A phenylalanine in a loop, with a methionine and several acidic residues nearby, marked the site chosen on this target, a pyridoxamine 5'-phosphate oxidase N-terminal domain-containing protein from a Chloroflexota bacterium. The binder was a 67-residue miniprotein built around three helices.

Target sequence: MSIAVTGADARAITEGDMNETASWGGFEAASPELARLGRGLFDETGLVMLGTIRRDGSPRVSPVEFFIFAGELYLGMIWQSYKAQDLQRDPRCMVMSTVHDRMLKDGEFKIAGIAAEVTDEAERQAWSAALLEHMGFSPEDGGEPYHLFKIGILTASFAKIENDDWFRLSWRAGDQAGLAHGG

Starting binder: RRPLDPDASPEEKRERREFYRAFMALYREAREAGFSREETARALSRFVPSATPALREAFGVRVTNVF

Predicted structure:
């Protein structure tokens, strides 16, 4: 069953599997090797490349710092940044690692996701305290409002070339028996 | 070595905190003065070199955060 809505509000969504997302923790529990490989790439720079949807439907790509904490993949953003406004309007996004070499030795990791803005003050404070311990500062130190999003994961994939062979893992939320995808 | 390494010393973490506060104070000042996002980014980019080399590497990309 689909419900049509205005383009500014939401997209028609097929109930059930099409709306199913997983937290980072749920993804990690279901696909631990993929999560380990993906996190390893994110950790190399501390940045992700975030794809968002502009008002006119065209893509935006921005480098964003991430923090995986308490089973969630969080992205903090300066108040009223264009990328935050994009997500408030249309929460569909892509989160990708950088690719540094043409041999793809380190790999690439991509998440298709739905961003949920964190407005609960207790959750924001828990995130801020953990980030402060981890990095030494948090957006609370900036004296400004900020946006915080957590990413509901729809799909994830990792690919690399190892020992002259193509290696790929993928996963989809709601998939009880994730299939190995040979390369 | 990754900028903003989580295994940094307490002293380094304090330096990050102080620099972040100054960075955001400049952002706030520019915004309150009516600077465009472009003008703000330019002001922040000119401030980043005042940091230690490690902080400069870590905070350079943050100039783009206003967009």
């Amino acid at each position: 069953m689909s419900i049509a809505v205005t383009g500014a509000d939401a997209r028609a969504i097929t109930e059930g599997d099409m709306n199913e997302t997983a937290s980072w923790g749920g993804f990690e529990a279901a696909s631990p090797e993929l999560a380990r490989l993906g996190r390893g790439l994110f950790d190399e720079t501390g940045l992700v490349m975030l794809g968002t949807i502009r008002r006119d439907g065209s893509p935006r790509v921005s480098p964003v710092e991430f923090f995986i904490f308490a089973g969630e993949l969080y992205l903090g953003m300066i108040w009223q940044s264009y990328k935050a406004q994009d997500l408030q309007r249309d929460p569909r996004c892509m989160v990708m690692s950088t690719v540094h070499d043409r041999m793809l030795k380190d790999g690439e990791f991509k998440i298709a996701g739905i961003a949920a803005e964190v407005t609960d003050e207790a959750e924001r404070q828990a995130w801020s305290a953990a980030l402060l311990e981890h990095m030494g500062f948090s957006p609370e130190d900036g004296g400004e409002p900020y946006h915080l999003f957590k990413i509901g994961i729809l799909t994830a994939s990792f690919a690399k070339i190892e020992n002259d062979d193509w290696f790929r893992l993928s996963w989809r939320a709601g998939d009880q028996a994730g299939l190995a995808h040979g390369g | 070595r990754r900028p903003l390494d989580p295994d940094a010393s307490p002293e380094e973490k304090r330096e990050r905190r102080e620099f972040y506060r100054a960075f955001m104070a400049l952002y706030r000042e520019a915004r309150e003065a009516g600077f465009s996002r472009e003008e703000t980014a330019r002001a922040l980019s000119r401030f980043v070199p005042s940091a230690t080399p490690a902080l400069r590497e870590a905070f350079g990309v943050r100039v783009t955060n206003v967009f």

Every structure and every shift in binding described here was computed, and none was checked by experiment.

The binder's first helix ran along the target's Met135, Phe137, Asp141 and Glu144. Its N-terminal loop reached target Asp43 and His134, while its later helices and tail met target Glu65, Ile78 and Tyr82. Each variant was made from the running best, initially this design, and compared with it.

The Phe67→Glu replacement, at the binder's C-terminus, was predicted to compromise affinity. Glutamate kept the backbone hydrogen bond to target Tyr82 but no longer packed against it, suggesting that the aromatic ring contributed something the backbone could not.

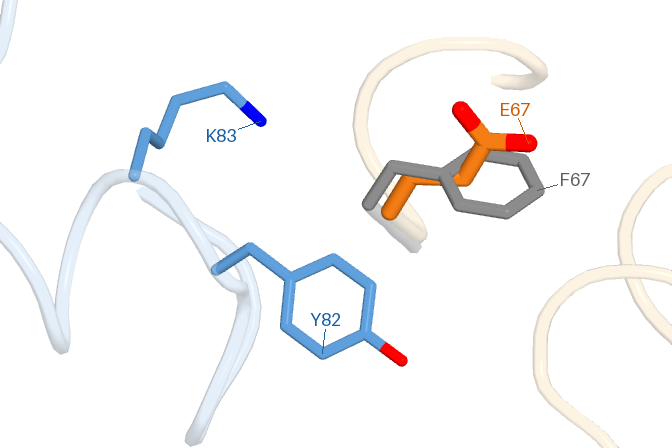
Phe67→Glu beside target Tyr82 and Lys83, with the old side chain gray, the new one orange and target residues blue. Here and below, any dashes link polar atoms that lie close in one sampled model; the text goes by what most predictions agree on, which may be fewer bonds.

Arg37→Lys with Arg62→Leu was likely an improvement, and became the running best. In the second helix, lysine kept arginine's hydrogen bond to the backbone of target Gln80 and its packing on Tyr82, but not its hydrogen bond to that tyrosine. In the third, leucine gave up a salt bridge to target Glu65 and contact with Phe137. Binder Asn65 gained a backbone hydrogen bond to target Lys83, but the contacts did not clearly explain the gain.

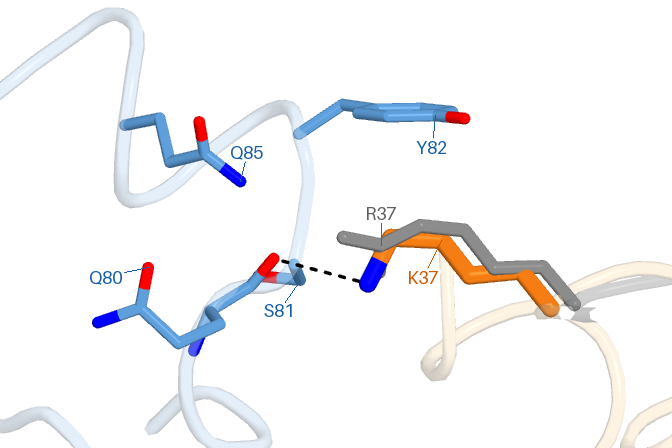
Arg37→Lys beside target Gln80, Ser81 and Tyr82.

For Arg16→Trp with Ser36→Thr, the computed verdict was neutral. Tryptophan, in the first helix, traded a hydrogen bond to the backbone of target Met135 for packing on that residue, and stayed against Phe137. Loop position 36 made no lasting target contact either way.

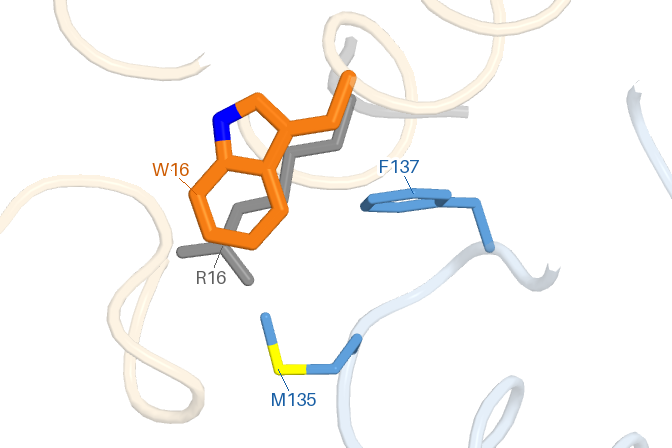
Arg16→Trp beside target Met135 and Phe137.

The model suggested that Arg16→Trp with Ala22→Arg left affinity about where it was. The indole again lay on target Met135 and Phe137, while position 22, also in the first helix, stayed out of the interface.

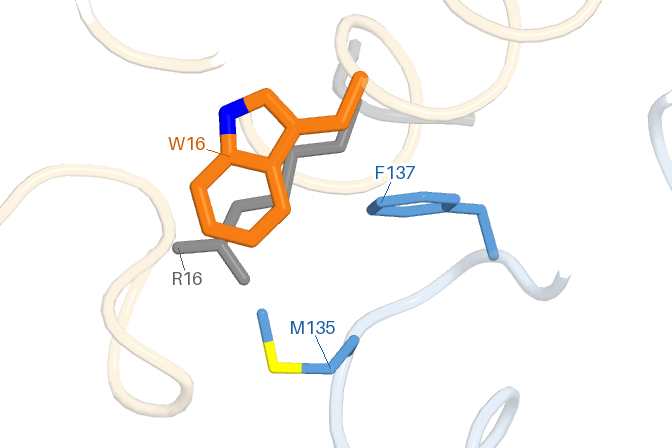
Arg16→Trp near target Met135 and Phe137.

Arg16→Trp alone was predicted to leave affinity essentially intact. Binder Pro6 gained contact with target Met135, but binder Leu4 lost Met135 and Phe137, and binder Lys13 lost its hydrogen bond to target Glu133. Gains and losses seemed to cancel, and the running best kept its arginine.

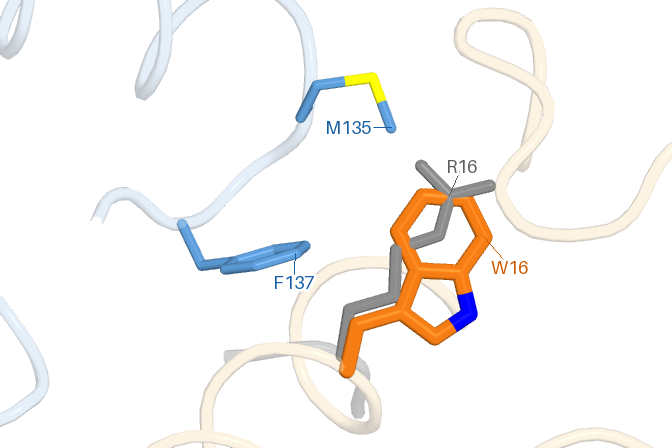
Arg16→Trp with target Met135 and Phe137.

Leu62→Asp with Asn65→Gly was likely a major setback. The model could not place this binder reliably, so there were no new contacts to read. Aspartate may have been repelled by target Glu65, which leucine had grazed, and glycine may have loosened the third helix where asparagine had bonded to target Lys83.

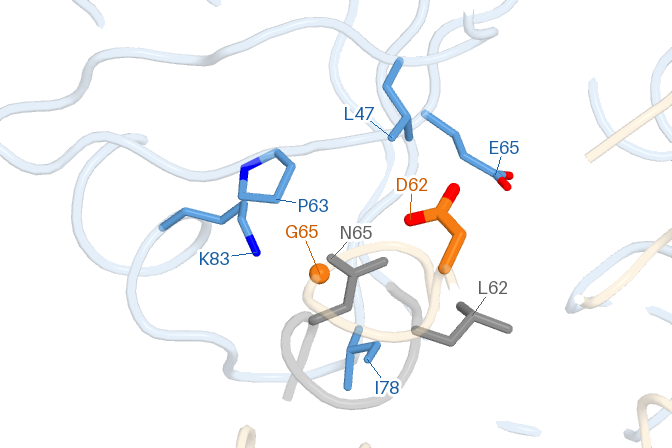
Leu62→Asp and Asn65→Gly with target Glu65, Ile78 and Lys83.

Arg21→Glu with Val66→Tyr was computed to be strongly destabilizing for binding. The first helix's salt bridge to target Asp141 became a close pairing of negative charges. Near the tail, tyrosine packed on target Ile78, which valine had only brushed, but binder Phe67 lost its backbone bond to target Lys83. Repulsion was a plausible cause, though neither replacement was tried alone.

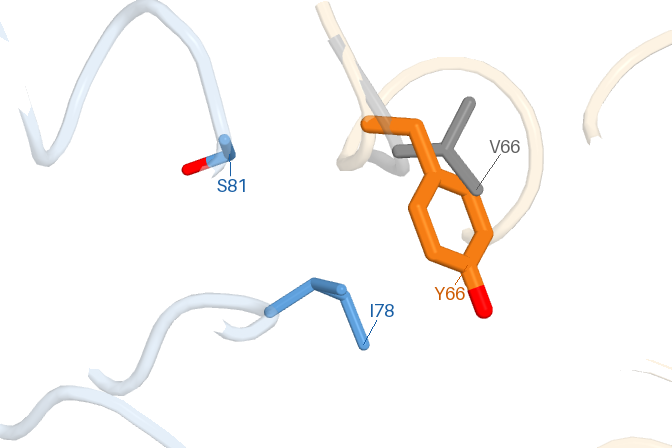
Val66→Tyr beside target Ile78 and Ser81.

The model suggested that Arg28→Gln with Lys37→Ala left affinity far lower. Arginine, in the first helix, had formed a salt bridge with target Glu144 and a hydrogen bond to the backbone of Gly142, and glutamine kept neither. Alanine was too short to hold target Gln80 and hardly reached Tyr82, so either replacement could have been responsible.

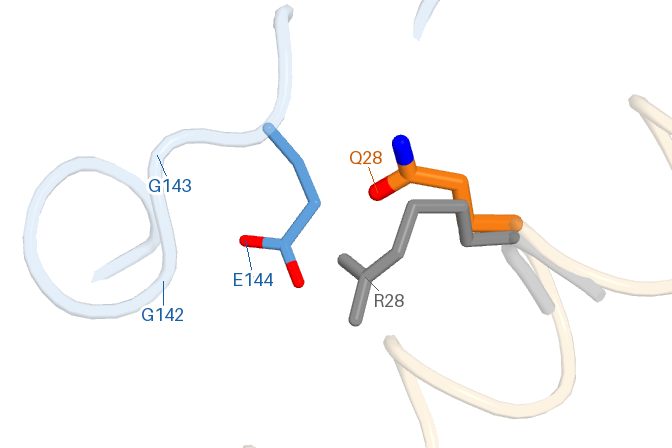
Arg28→Gln beside target Gly142 and Glu144.

Leu62→Met was predicted to boost affinity, and became the running best. Leucine had only skimmed target Glu65 and Ile78, whereas methionine packed against Glu65. Its longer, unbranched side chain probably spanned the gap more comfortably.

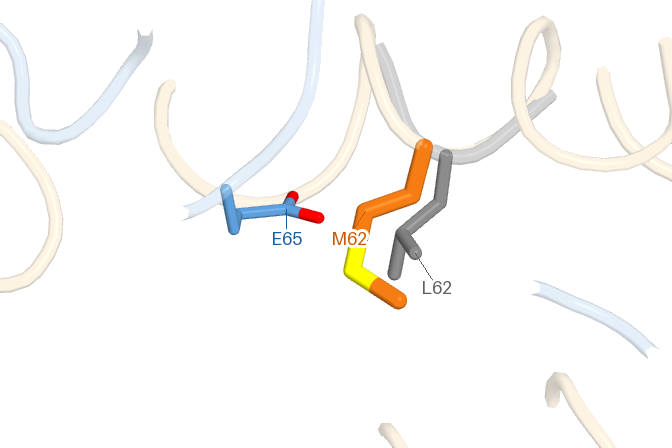
Leu62→Met beside target Glu65.

Pro6→Gln with Arg16→Lys was likely a setback. Glutamine lost proline's packing on target His134, and lysine stayed on Phe137 without arginine's hydrogen bond to Met135. Binder Arg2 and Lys13 also lost hydrogen bonds to the target's backbone, hinting that the whole N-terminal region had loosened.

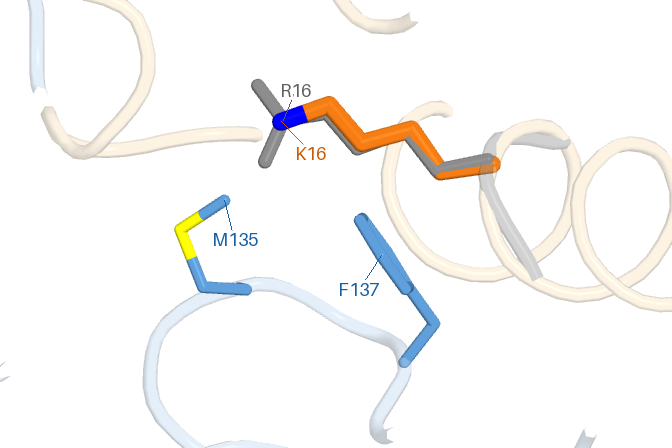
Arg16→Lys beside target Met135 and Phe137.

For Asn65→Tyr with Phe67→Gly, the computed verdict was a large loss of binding strength. Tyrosine made a hydrogen bond to target Glu65 and packed there and on Ile78, but asparagine's backbone bond to Lys83 disappeared. Glycine lost phenylalanine's packing on target Tyr82 and its backbone bonds to Tyr82 and Lys83. The new contacts apparently could not make up for a detached tail.

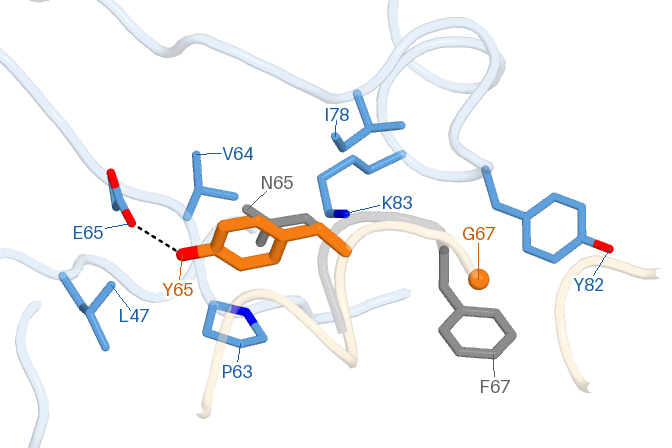
Asn65→Tyr and Phe67→Gly with target Glu65, Ile78, Tyr82 and Lys83.

The model suggested that Arg2→Val with Tyr20→Met left affinity much lower. Valine lost the N-terminal loop's hydrogen bond to the backbone of target Asp43. In the first helix, tyrosine's broad ring had covered target Phe137, Ser138, Pro139 and Asp141, while methionine reached only Phe137. Both losses may have mattered.

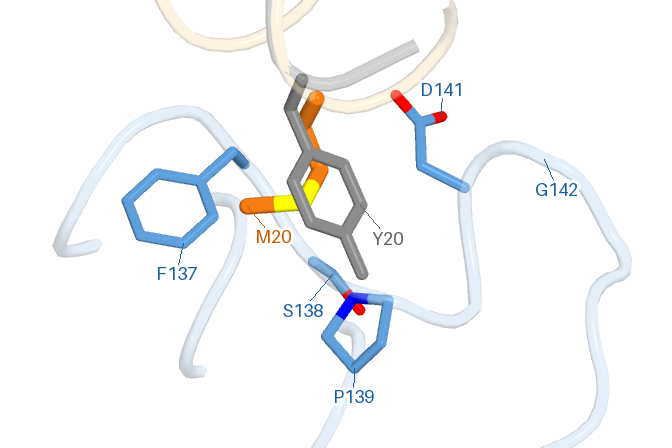
Tyr20→Met beside target Phe137, Ser138, Pro139 and Asp141.

Arg28→Asn with Arg31→Ala was predicted to weaken affinity. Both arginines had reached from the first helix to form salt bridges with target Glu144. The shorter, neutral side chains left that acid without those partners, a reasonable explanation for the decline.

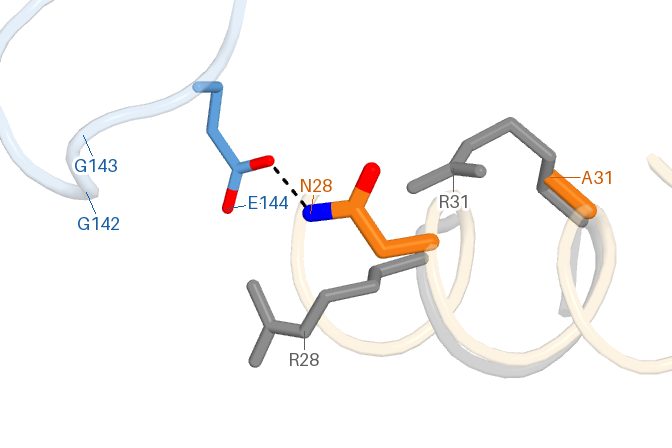
Arg28→Asn and Arg31→Ala near target Gly142 and Glu144.

Tyr27→Lys was likely a severe setback. Tyrosine, in the first helix, had packed on target Ile78 and Glu144, and lysine kept only Ile78. Binder Arg28 also lost its salt bridge to Glu144, and binder Phe67 its backbone bond to target Lys83. Although a positive charge might seem suited to a nearby acid, the ring probably did more by keeping its neighbours in place.

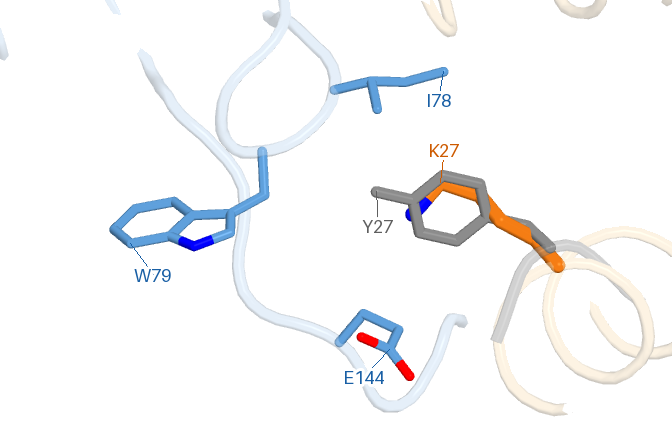
Tyr27→Lys beside target Ile78, Trp79 and Glu144.

Arg16→Trp with Arg21→Ile was computed to stabilize binding, and became the running best. Tryptophan covered target Met135 and Phe137 as before, and isoleucine packed on Asp141 without arginine's salt bridge. Binder Met24 gained contact with target Ile78, and binder Met62 with Phe137. Tryptophan's earlier neutrality pointed toward isoleucine or the combination, but isoleucine was never tried alone. The lost salt bridge may have been dispensable because binder Arg17 still paired with Asp141.

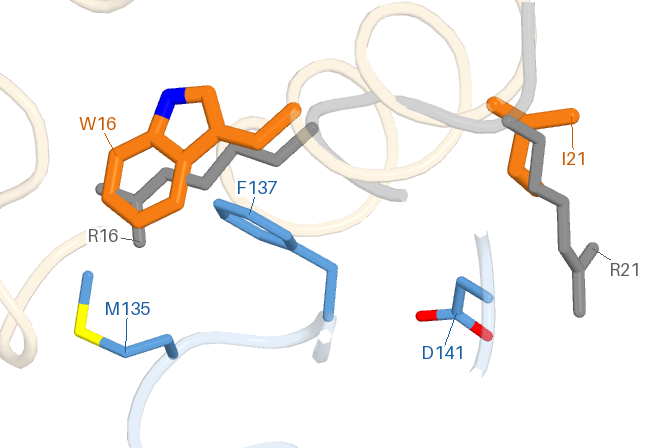
Arg16→Trp and Arg21→Ile with target Met135, Phe137 and Asp141.

The model suggested that Pro6→Leu with Met62→Leu left affinity far lower. Proline had packed on target His134 and Met135, and methionine on Glu65 and Phe137, but both leucines made only glancing contact with the target. This fitted the earlier preference for methionine, and losing proline's rigidity may have added to the cost.

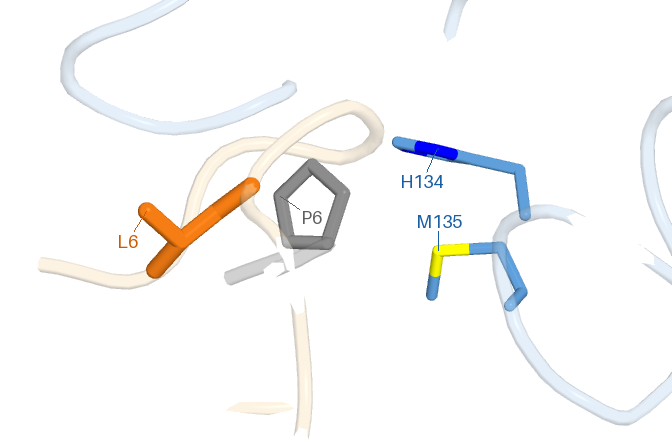
Pro6→Leu beside target His134 and Met135.

Leu4→Gln with Phe67→Ser was predicted to compromise affinity sharply. Glutamine left target Phe137 for His134, Met135 and a hydrogen bond to the backbone of target Phe66. Binder Pro6 lost its packing, and binder Trp16 lost Met135, suggesting a rearranged N-terminal loop. At the tail, serine held on to target Tyr82 but lost the backbone bond to Lys83.

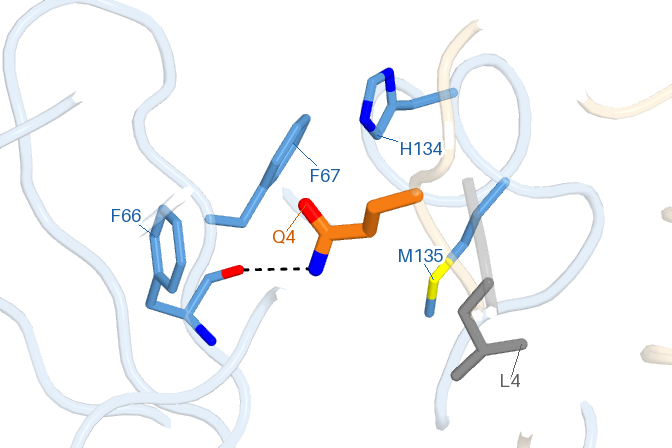
Leu4→Gln with target Phe66, His134 and Met135, the old binder overlaid on the new pose.

The best design overall carried Arg16→Trp, Arg21→Ile, Arg37→Lys and Arg62→Met. It was predicted to bind far better than the starting design, with a confidently modelled interface.

Final binder: RRPLDPDASPEEKREWREFYIAFMALYREAREAGFSKEETARALSRFVPSATPALREAFGVMVTNVF

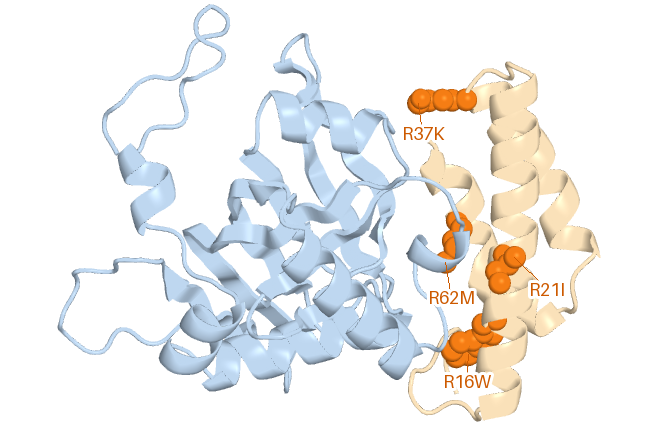
The final complex, with the target pale blue, the binder pale orange and side chains that differ from the start as orange spheres.

The predictions favored a binder that surrounded target Met135 and Phe137 with nonpolar and aromatic side chains: Leu4, Pro6, Tyr20 and Met62, with either tryptophan or arginine at 16. They also favored a tyrosine at 27 between target Ile78 and Glu144, a long basic residue at 37 reaching target Gln80, and an Asn65 and Phe67 tail bonded to the backbone of target Tyr82 and Lys83.

Charge was useful selectively. The favored design kept Arg2 at target Asp43, Arg17 at Asp141, and Arg28 and Arg31 at Glu144, yet did without salt bridges at 21 and 62. The changes to avoid, mostly judged from paired replacements, were acids facing target Asp141 or Glu65, the loss of Pro6 or the arginines at Glu144, and nonaromatic side chains at binder positions 20, 27 and 67.